Mutating a helical minibinder against bacterial aspartate 1-decarboxylase

The starting design was a 79-residue minibinder that lay with its first and fourth helices against strands and loops of its target, bacterial aspartate 1-decarboxylase.

Target sequence: MLIRVCMAKIHRATVTQAELNYVGSITIDEDLLDASGMKPFQYVNITNISNAVFWQTYIMPGKRGEGTICLNGPPARLFQKGDKIIILAEAWLEPSELKDLNPVVVFVDDRNKVTEVKKHKAISN

Starting binder sequence: SQRRKEIEIIISKMIEYYSKKNGIDIDDMARGVARFAKAYSEGASDEALLAALPKDLPEEARQVFLAVLPQRLDELAND

From helix 1, the binder's Met14, Tyr17 and Tyr18 gathered around target Phe41, with Tyr17 also reaching Pro61. Binder Ile10 lay against target Tyr43 and Tyr58, and Lys13 against Val23. Binder Arg3 hydrogen-bonded to Tyr43, and Lys21 formed a salt bridge with target Glu30. From helix 4, Val68 met target Phe41 and Gln42, and Arg72 rested on Tyr43.

All structures and effects described here came from computation, and none was measured in an experiment. Each variant was built on and compared with the best design so far, called the reference. Mutations always refer to the binder.

Lys13→Tyr was predicted to bind more weakly than the starting design. The lysine had leaned on target Val23, whereas the tyrosine variant could not be placed on the target with confidence. A rigid ring may have fitted less easily than a flexible chain, but there were no reliable new contacts to confirm this.

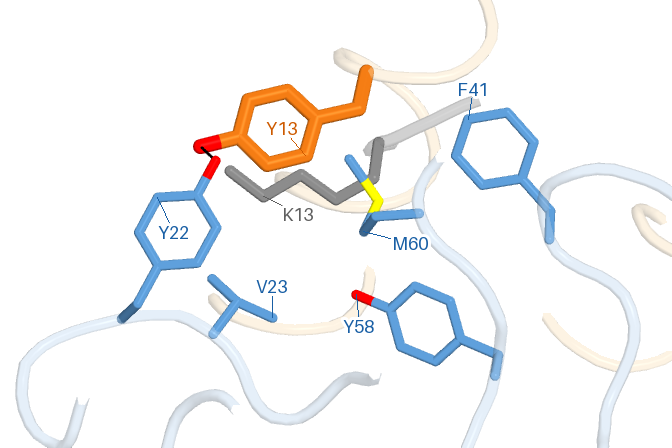
Lys13→Tyr, with the old side chain in gray, the new one in orange, and target Tyr22, Val23, Phe41, Tyr58 and Met60 in blue. Here and below, any dashes link polar atoms that lie close in one sampled model; some don't hold up in repeat predictions, and the text doesn't count them.

With Met14→Leu + Glu75→Gln, computed binding went down. Met14 had pressed against target Phe41, while Glu75 only grazed Tyr43, and the variant's position on the target was uncertain. Branched leucine may follow an aromatic ring less well than pliable methionine, though the lost charge at position 75 could also have mattered.

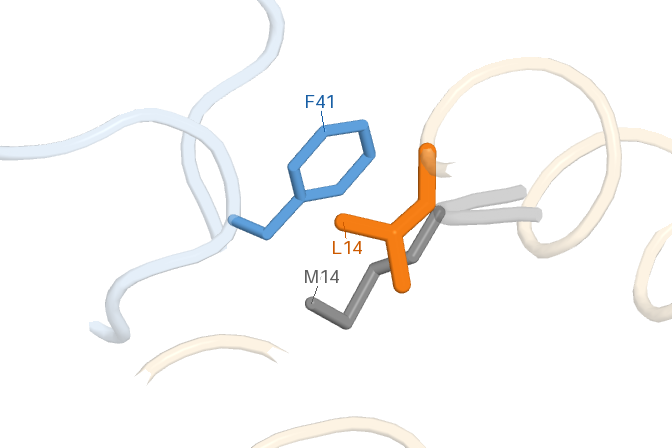
Met14→Leu beside target Phe41.

Ile7→Pro was predicted to be tolerated, ranking about level with the reference. Neither side chain kept a steady hold on the target. Nearby, binder Glu6 gained packing and a hydrogen bond with target Tyr43, and Ile10 picked up Phe41. Proline often strains a helix, and these additions brought no net benefit, so the reference was retained.

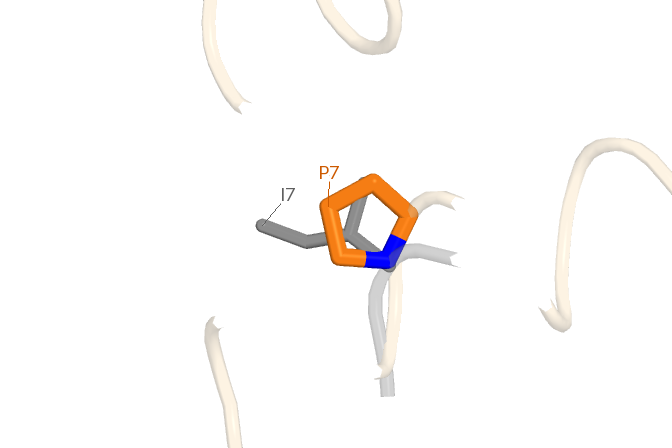
Ile7→Pro, with no target residue close enough to be shown.

Glu6→Tyr raised predicted affinity. In the reference, the glutamate had made no lasting contact, but the tyrosine settled against target Tyr58. On helix 4, Glu75 also began to pack against and hydrogen-bond to target Tyr43. The new ring probably helped by covering aromatic surface that a small, charged side chain had left unused. This variant became the reference.

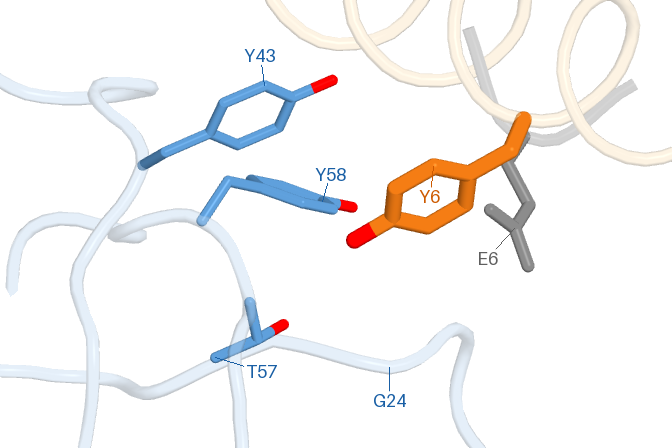
Glu6→Tyr near target Gly24, Tyr43, Thr57 and Tyr58.

Tyr18→Ile ranked far lower. The tyrosine had been part of the cluster around target Phe41, and with isoleucine no dependable binding arrangement emerged. Being hydrophobic was evidently insufficient here. The shorter, branched side chain may have lacked the reach, flat face or hydroxyl group that the site favored.

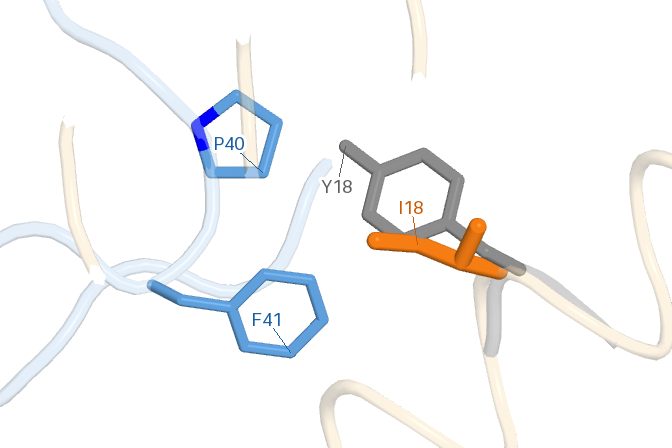
Tyr18→Ile beside target Pro40 and Phe41.

Arg35→Lys left computed binding essentially unchanged, and the reference stayed. Position 35 lay on helix 2, and neither residue engaged the target consistently. Exchanging one positive side chain for another outside the interface would be expected to matter little.

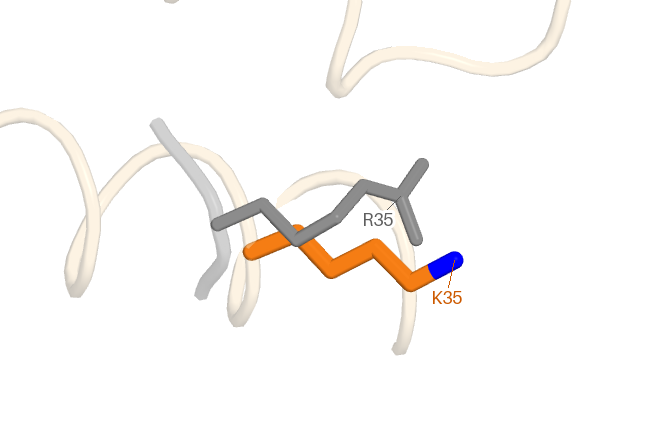
Arg35→Lys, with no target residue near enough to be drawn.

The pair Tyr18→Phe + Arg72→Ser was predicted to be severely damaging. Tyr18 had rested on target Phe41 and Arg72 on Tyr43, but the variant had no trustworthy placement. Phenylalanine kept the ring and dropped the hydroxyl, while serine removed most of a long side chain. Either loss could have been responsible, so this did not establish a need for the hydroxyl.

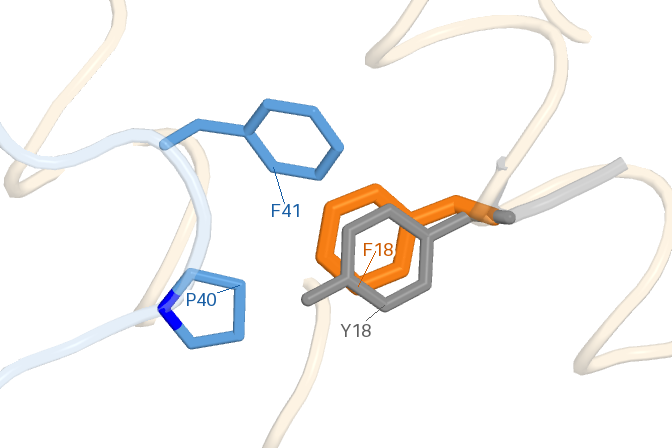
Tyr18→Phe next to target Pro40 and Phe41.

For Met14→Asp + Arg72→Phe, predicted affinity was much lower. The original residues had touched target Phe41 and Tyr43 respectively, and the altered complex could not be modelled confidently. Placing a charged carboxylate against Phe41 would probably be costly, since it would give up water without finding a polar partner. The bulky ring at position 72 may have added to the damage.

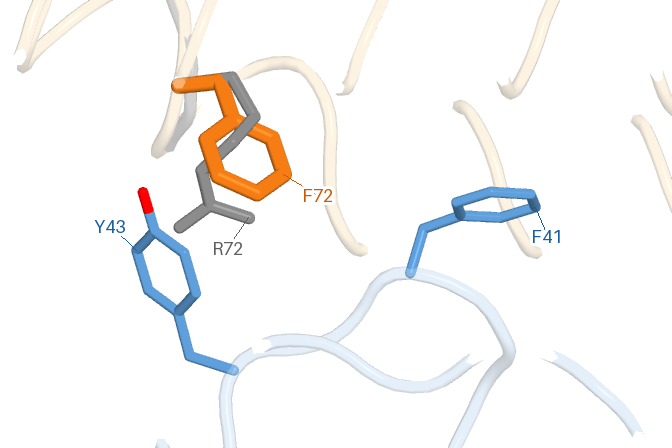
Arg72→Phe near target Phe41 and Tyr43, with the variant laid onto the earlier design's pose.

Computed binding fell with Gln71→Val. The glutamine had only brushed target Trp92, and the valine only brushed Tyr43. The clearer losses came earlier in helix 4, where Val64 parted from target Pro40 and Val68 from Gln42. Valine is less suited to helices than glutamine and may have disturbed how this one sat, costing contacts beyond its own position.

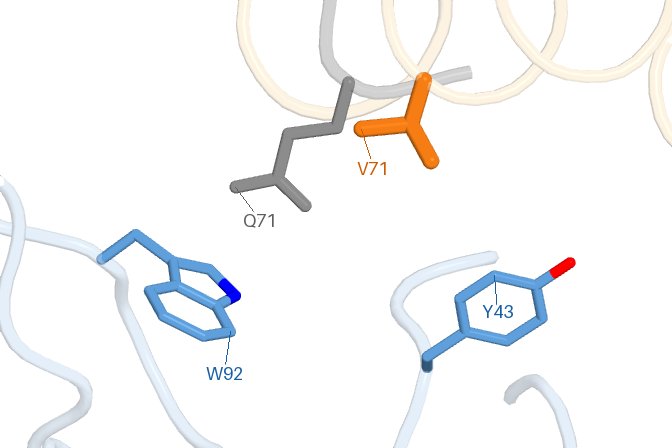
Gln71→Val with target Tyr43 and Trp92.

Val64→Leu + Glu75→Ala was predicted to bind far more weakly. In the reference, Val64 lay against target Pro40, and Glu75 both packed on and hydrogen-bonded to Tyr43. The variant's docking was unreliable. Alanine could not supply that hydrogen bond, and leucine may have crowded the loop around Pro40, but the two effects could not be separated.

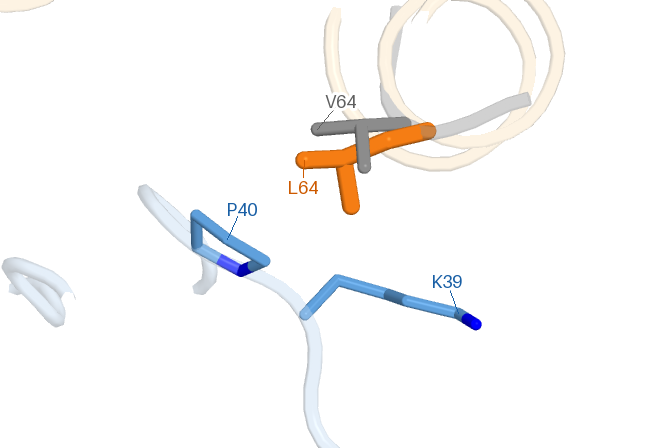
Val64→Leu near target Lys39 and Pro40, with the variant superimposed on the earlier design's pose.

Tyr17→Phe made little difference to predicted affinity. Phenylalanine lay against target Phe41 and Pro61 just as tyrosine had, suggesting that the ring did most of the work in this arrangement. With nothing gained, the reference kept its tyrosine.

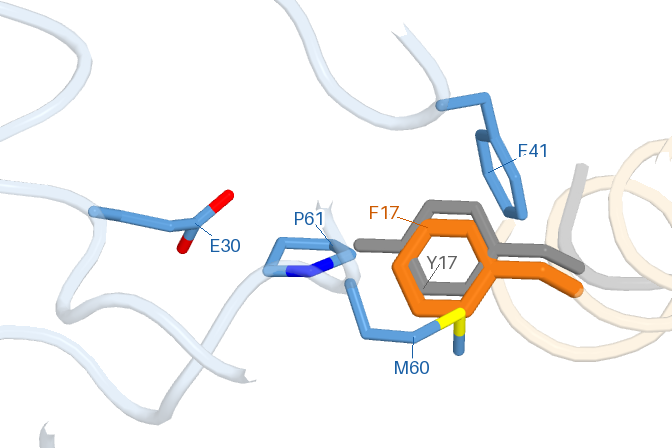
Tyr17→Phe among target Glu30, Phe41, Met60 and Pro61.

Ala67→Ser + Arg72→Lys sent computed binding sharply down. Ala67 had been barely in touch with target Lys39, and Arg72 had rested on Tyr43. No convincing complex was obtained for the variant. Both substitutions were chemically mild, and the old contacts did not explain so large a drop or show which one caused it.

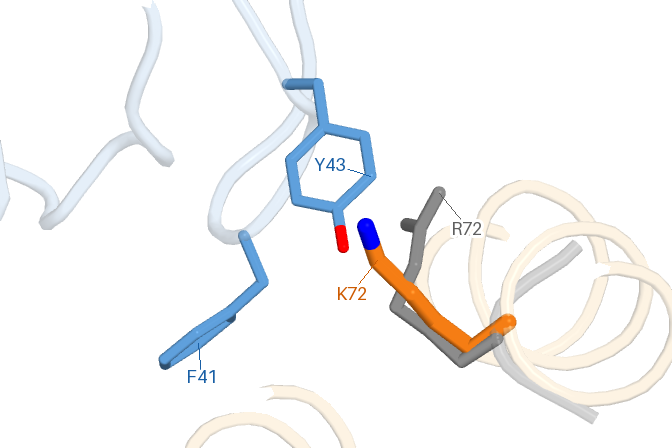
Arg72→Lys near target Phe41 and Tyr43, with the variant overlaid on the earlier design's pose.

Tyr6→Asp ranked lower than the reference. Aspartate made no stable contact where tyrosine had met target Tyr58, and binder Glu75 lost both its packing and its hydrogen bond with Tyr43. This undid what the tyrosine had brought, supporting the idea that the site preferred a large ring to an acidic side chain.

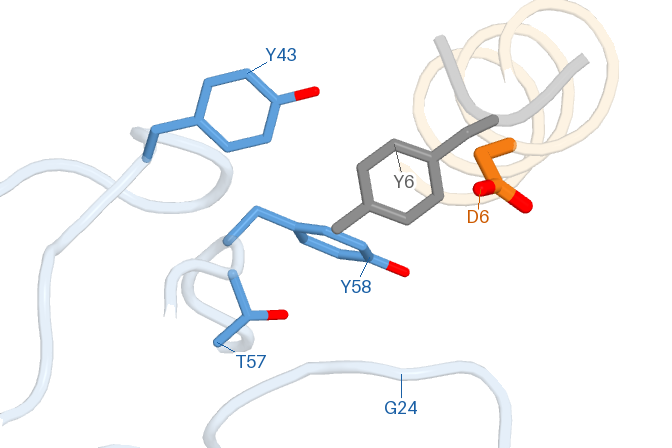
Tyr6→Asp near target Gly24, Tyr43, Thr57 and Tyr58.

Predicted affinity dropped steeply with Tyr17→Ile + Glu75→Ile. The mutations removed the ring lying on target Phe41 and Pro61 along with the carboxylate bonded to Tyr43, and left the binder's placement in doubt. Unlike the tolerated phenylalanine, isoleucine offered no flat face at position 17, although the change at 75 might equally have explained the result.

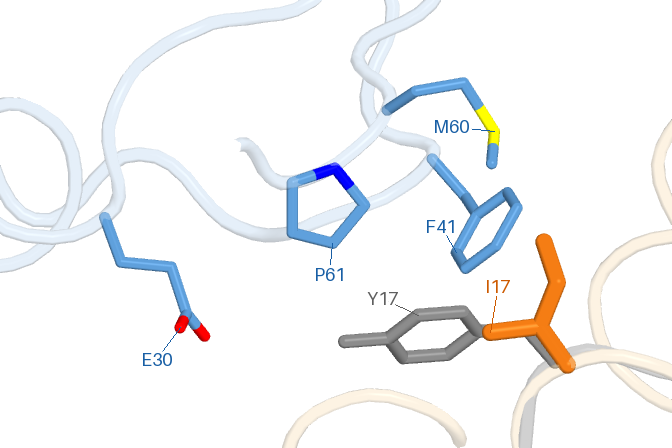
Tyr17→Ile near target Glu30, Phe41, Met60 and Pro61, with the variant laid onto the earlier design's pose.

Ile9→Val + Val68→Ile was predicted to bind more tightly. The partners stayed the same: target Val23 for position 9, and Phe41 and Gln42 for position 68. One side chain lost a carbon and the other gained one, so the benefit plausibly came from a closer fit at existing contacts. Neither mutation was tested alone, and both were carried into the new reference.

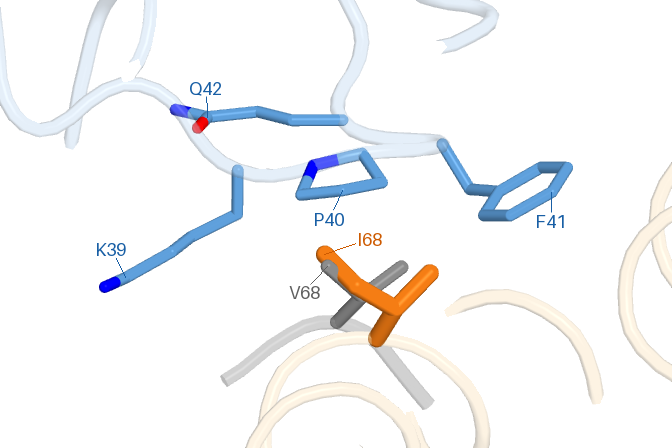
Val68→Ile beside target Lys39, Pro40, Phe41 and Gln42.

Ile10→Val was predicted to be highly damaging. Isoleucine had spanned target Tyr43 and Tyr58, whereas valine reached only Tyr58. The missing carbon probably left a gap between the binder and these rings. The same substitution had just been part of a favorable pair at neighboring position 9, a reminder that a conservative mutation has to be judged in its own surroundings.

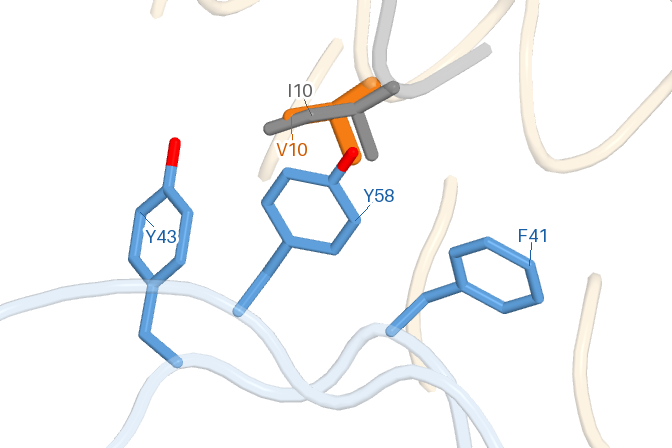
Ile10→Val facing target Phe41, Tyr43 and Tyr58.

With Arg72→Pro, computed binding went up greatly. Arginine had packed against and hydrogen-bonded to target Tyr43, while proline lay on Tyr58, and the whole binder shifted. Binder Tyr6 gained contact with target Gly24, Ile7 with Tyr58, and Lys13 with Val23. In exchange, Ile10 left Tyr43, Tyr18 left Phe41, and the salt bridge from Lys21 to Glu30 broke.

Proline's compact ring can sit well on an aromatic face, and its constrained backbone may have reshaped helix 4 to favor the new seating. Serine, phenylalanine and lysine here had all appeared in much lower-ranking variants, but each alongside a second mutation, so they had never shown that arginine was essential. The proline variant became the reference.

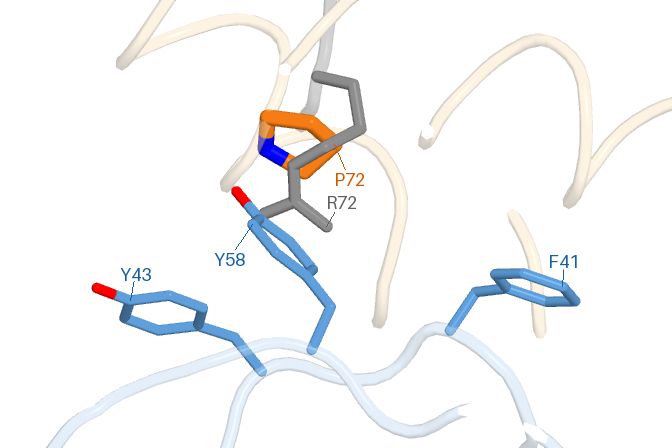
Arg72→Pro near target Phe41, Tyr43 and Tyr58.

Tyr6→Gln lowered predicted affinity. In the shifted arrangement, tyrosine had touched target Val23, Gly24 and Tyr58 and hydrogen-bonded to the Gly24 backbone. Glutamine kept only Val23, a residue that binder Ile10 now contacted and Lys13 no longer did. Since a neutral amide fell short as the two acids had, the likely advantage of tyrosine was its reach and broad ring, now aided by its hydrogen bond.

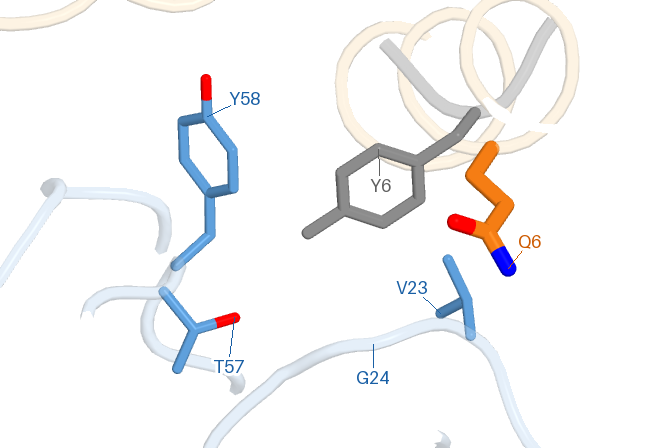
Tyr6→Gln near target Val23, Gly24, Thr57 and Tyr58.

The best design overall therefore carried Glu6→Tyr + Ile9→Val + Val68→Ile + Arg72→Pro. It ranked far higher than the starting design, and its interface was predicted with confidence.

Final binder sequence: SQRRKYIEVIISKMIEYYSKKNGIDIDDMARGVARFAKAYSEGASDEALLAALPKDLPEEARQVFLAILPQPLDELAND

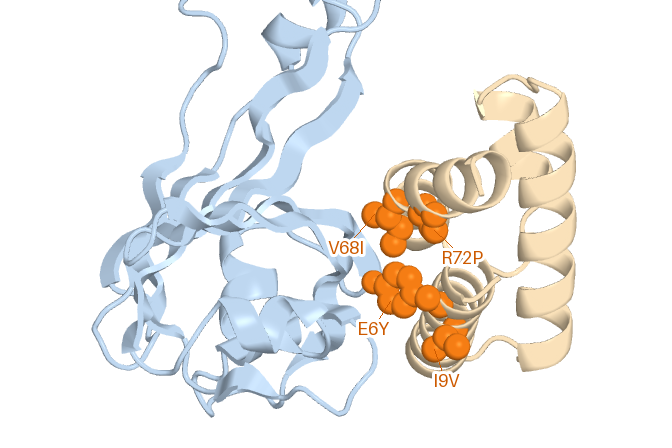
The whole final complex, with the target in pale blue, the binder in pale orange, and the side chains that differ from the start as orange spheres.

Taken together, the predictions favored a binder that covered two aromatic patches on this target. At target Tyr58, they favored a tyrosine at binder position 6, which also reached Val23 and the Gly24 backbone, and a proline at 72. Binder Ile7, Ile10, Gln71 and Glu75 completed this patch, with Glu75 hydrogen-bonding to Tyr58 and Gln71 also touching Tyr43.

At target Phe41, the predictions favored hydrophobic and aromatic packing, supplied by binder Met14, Tyr17 and Ile68 together with Lys13, which also met Val23 and Met60. Around the edge, binder Tyr18 packed on target Pro40 and hydrogen-bonded to its backbone, Val64 met Lys39, and Tyr17 hydrogen-bonded to Glu30. Phenylalanine was tolerated at 17, but only before the binder shifted.

The single mutations to avoid, according to the predictions, were acids or glutamine at 6, a shorter side chain at 10, tyrosine at 13, isoleucine at 18 and valine at 71. Changes at 14, 64, 67 and 75 appeared only in unfavorable pairs and call for caution on weaker evidence. Overall, the modelled interface favored closely fitted rings and hydrophobic side chains over target Phe41 and Tyr58, supported by a few well-placed hydrogen bonds.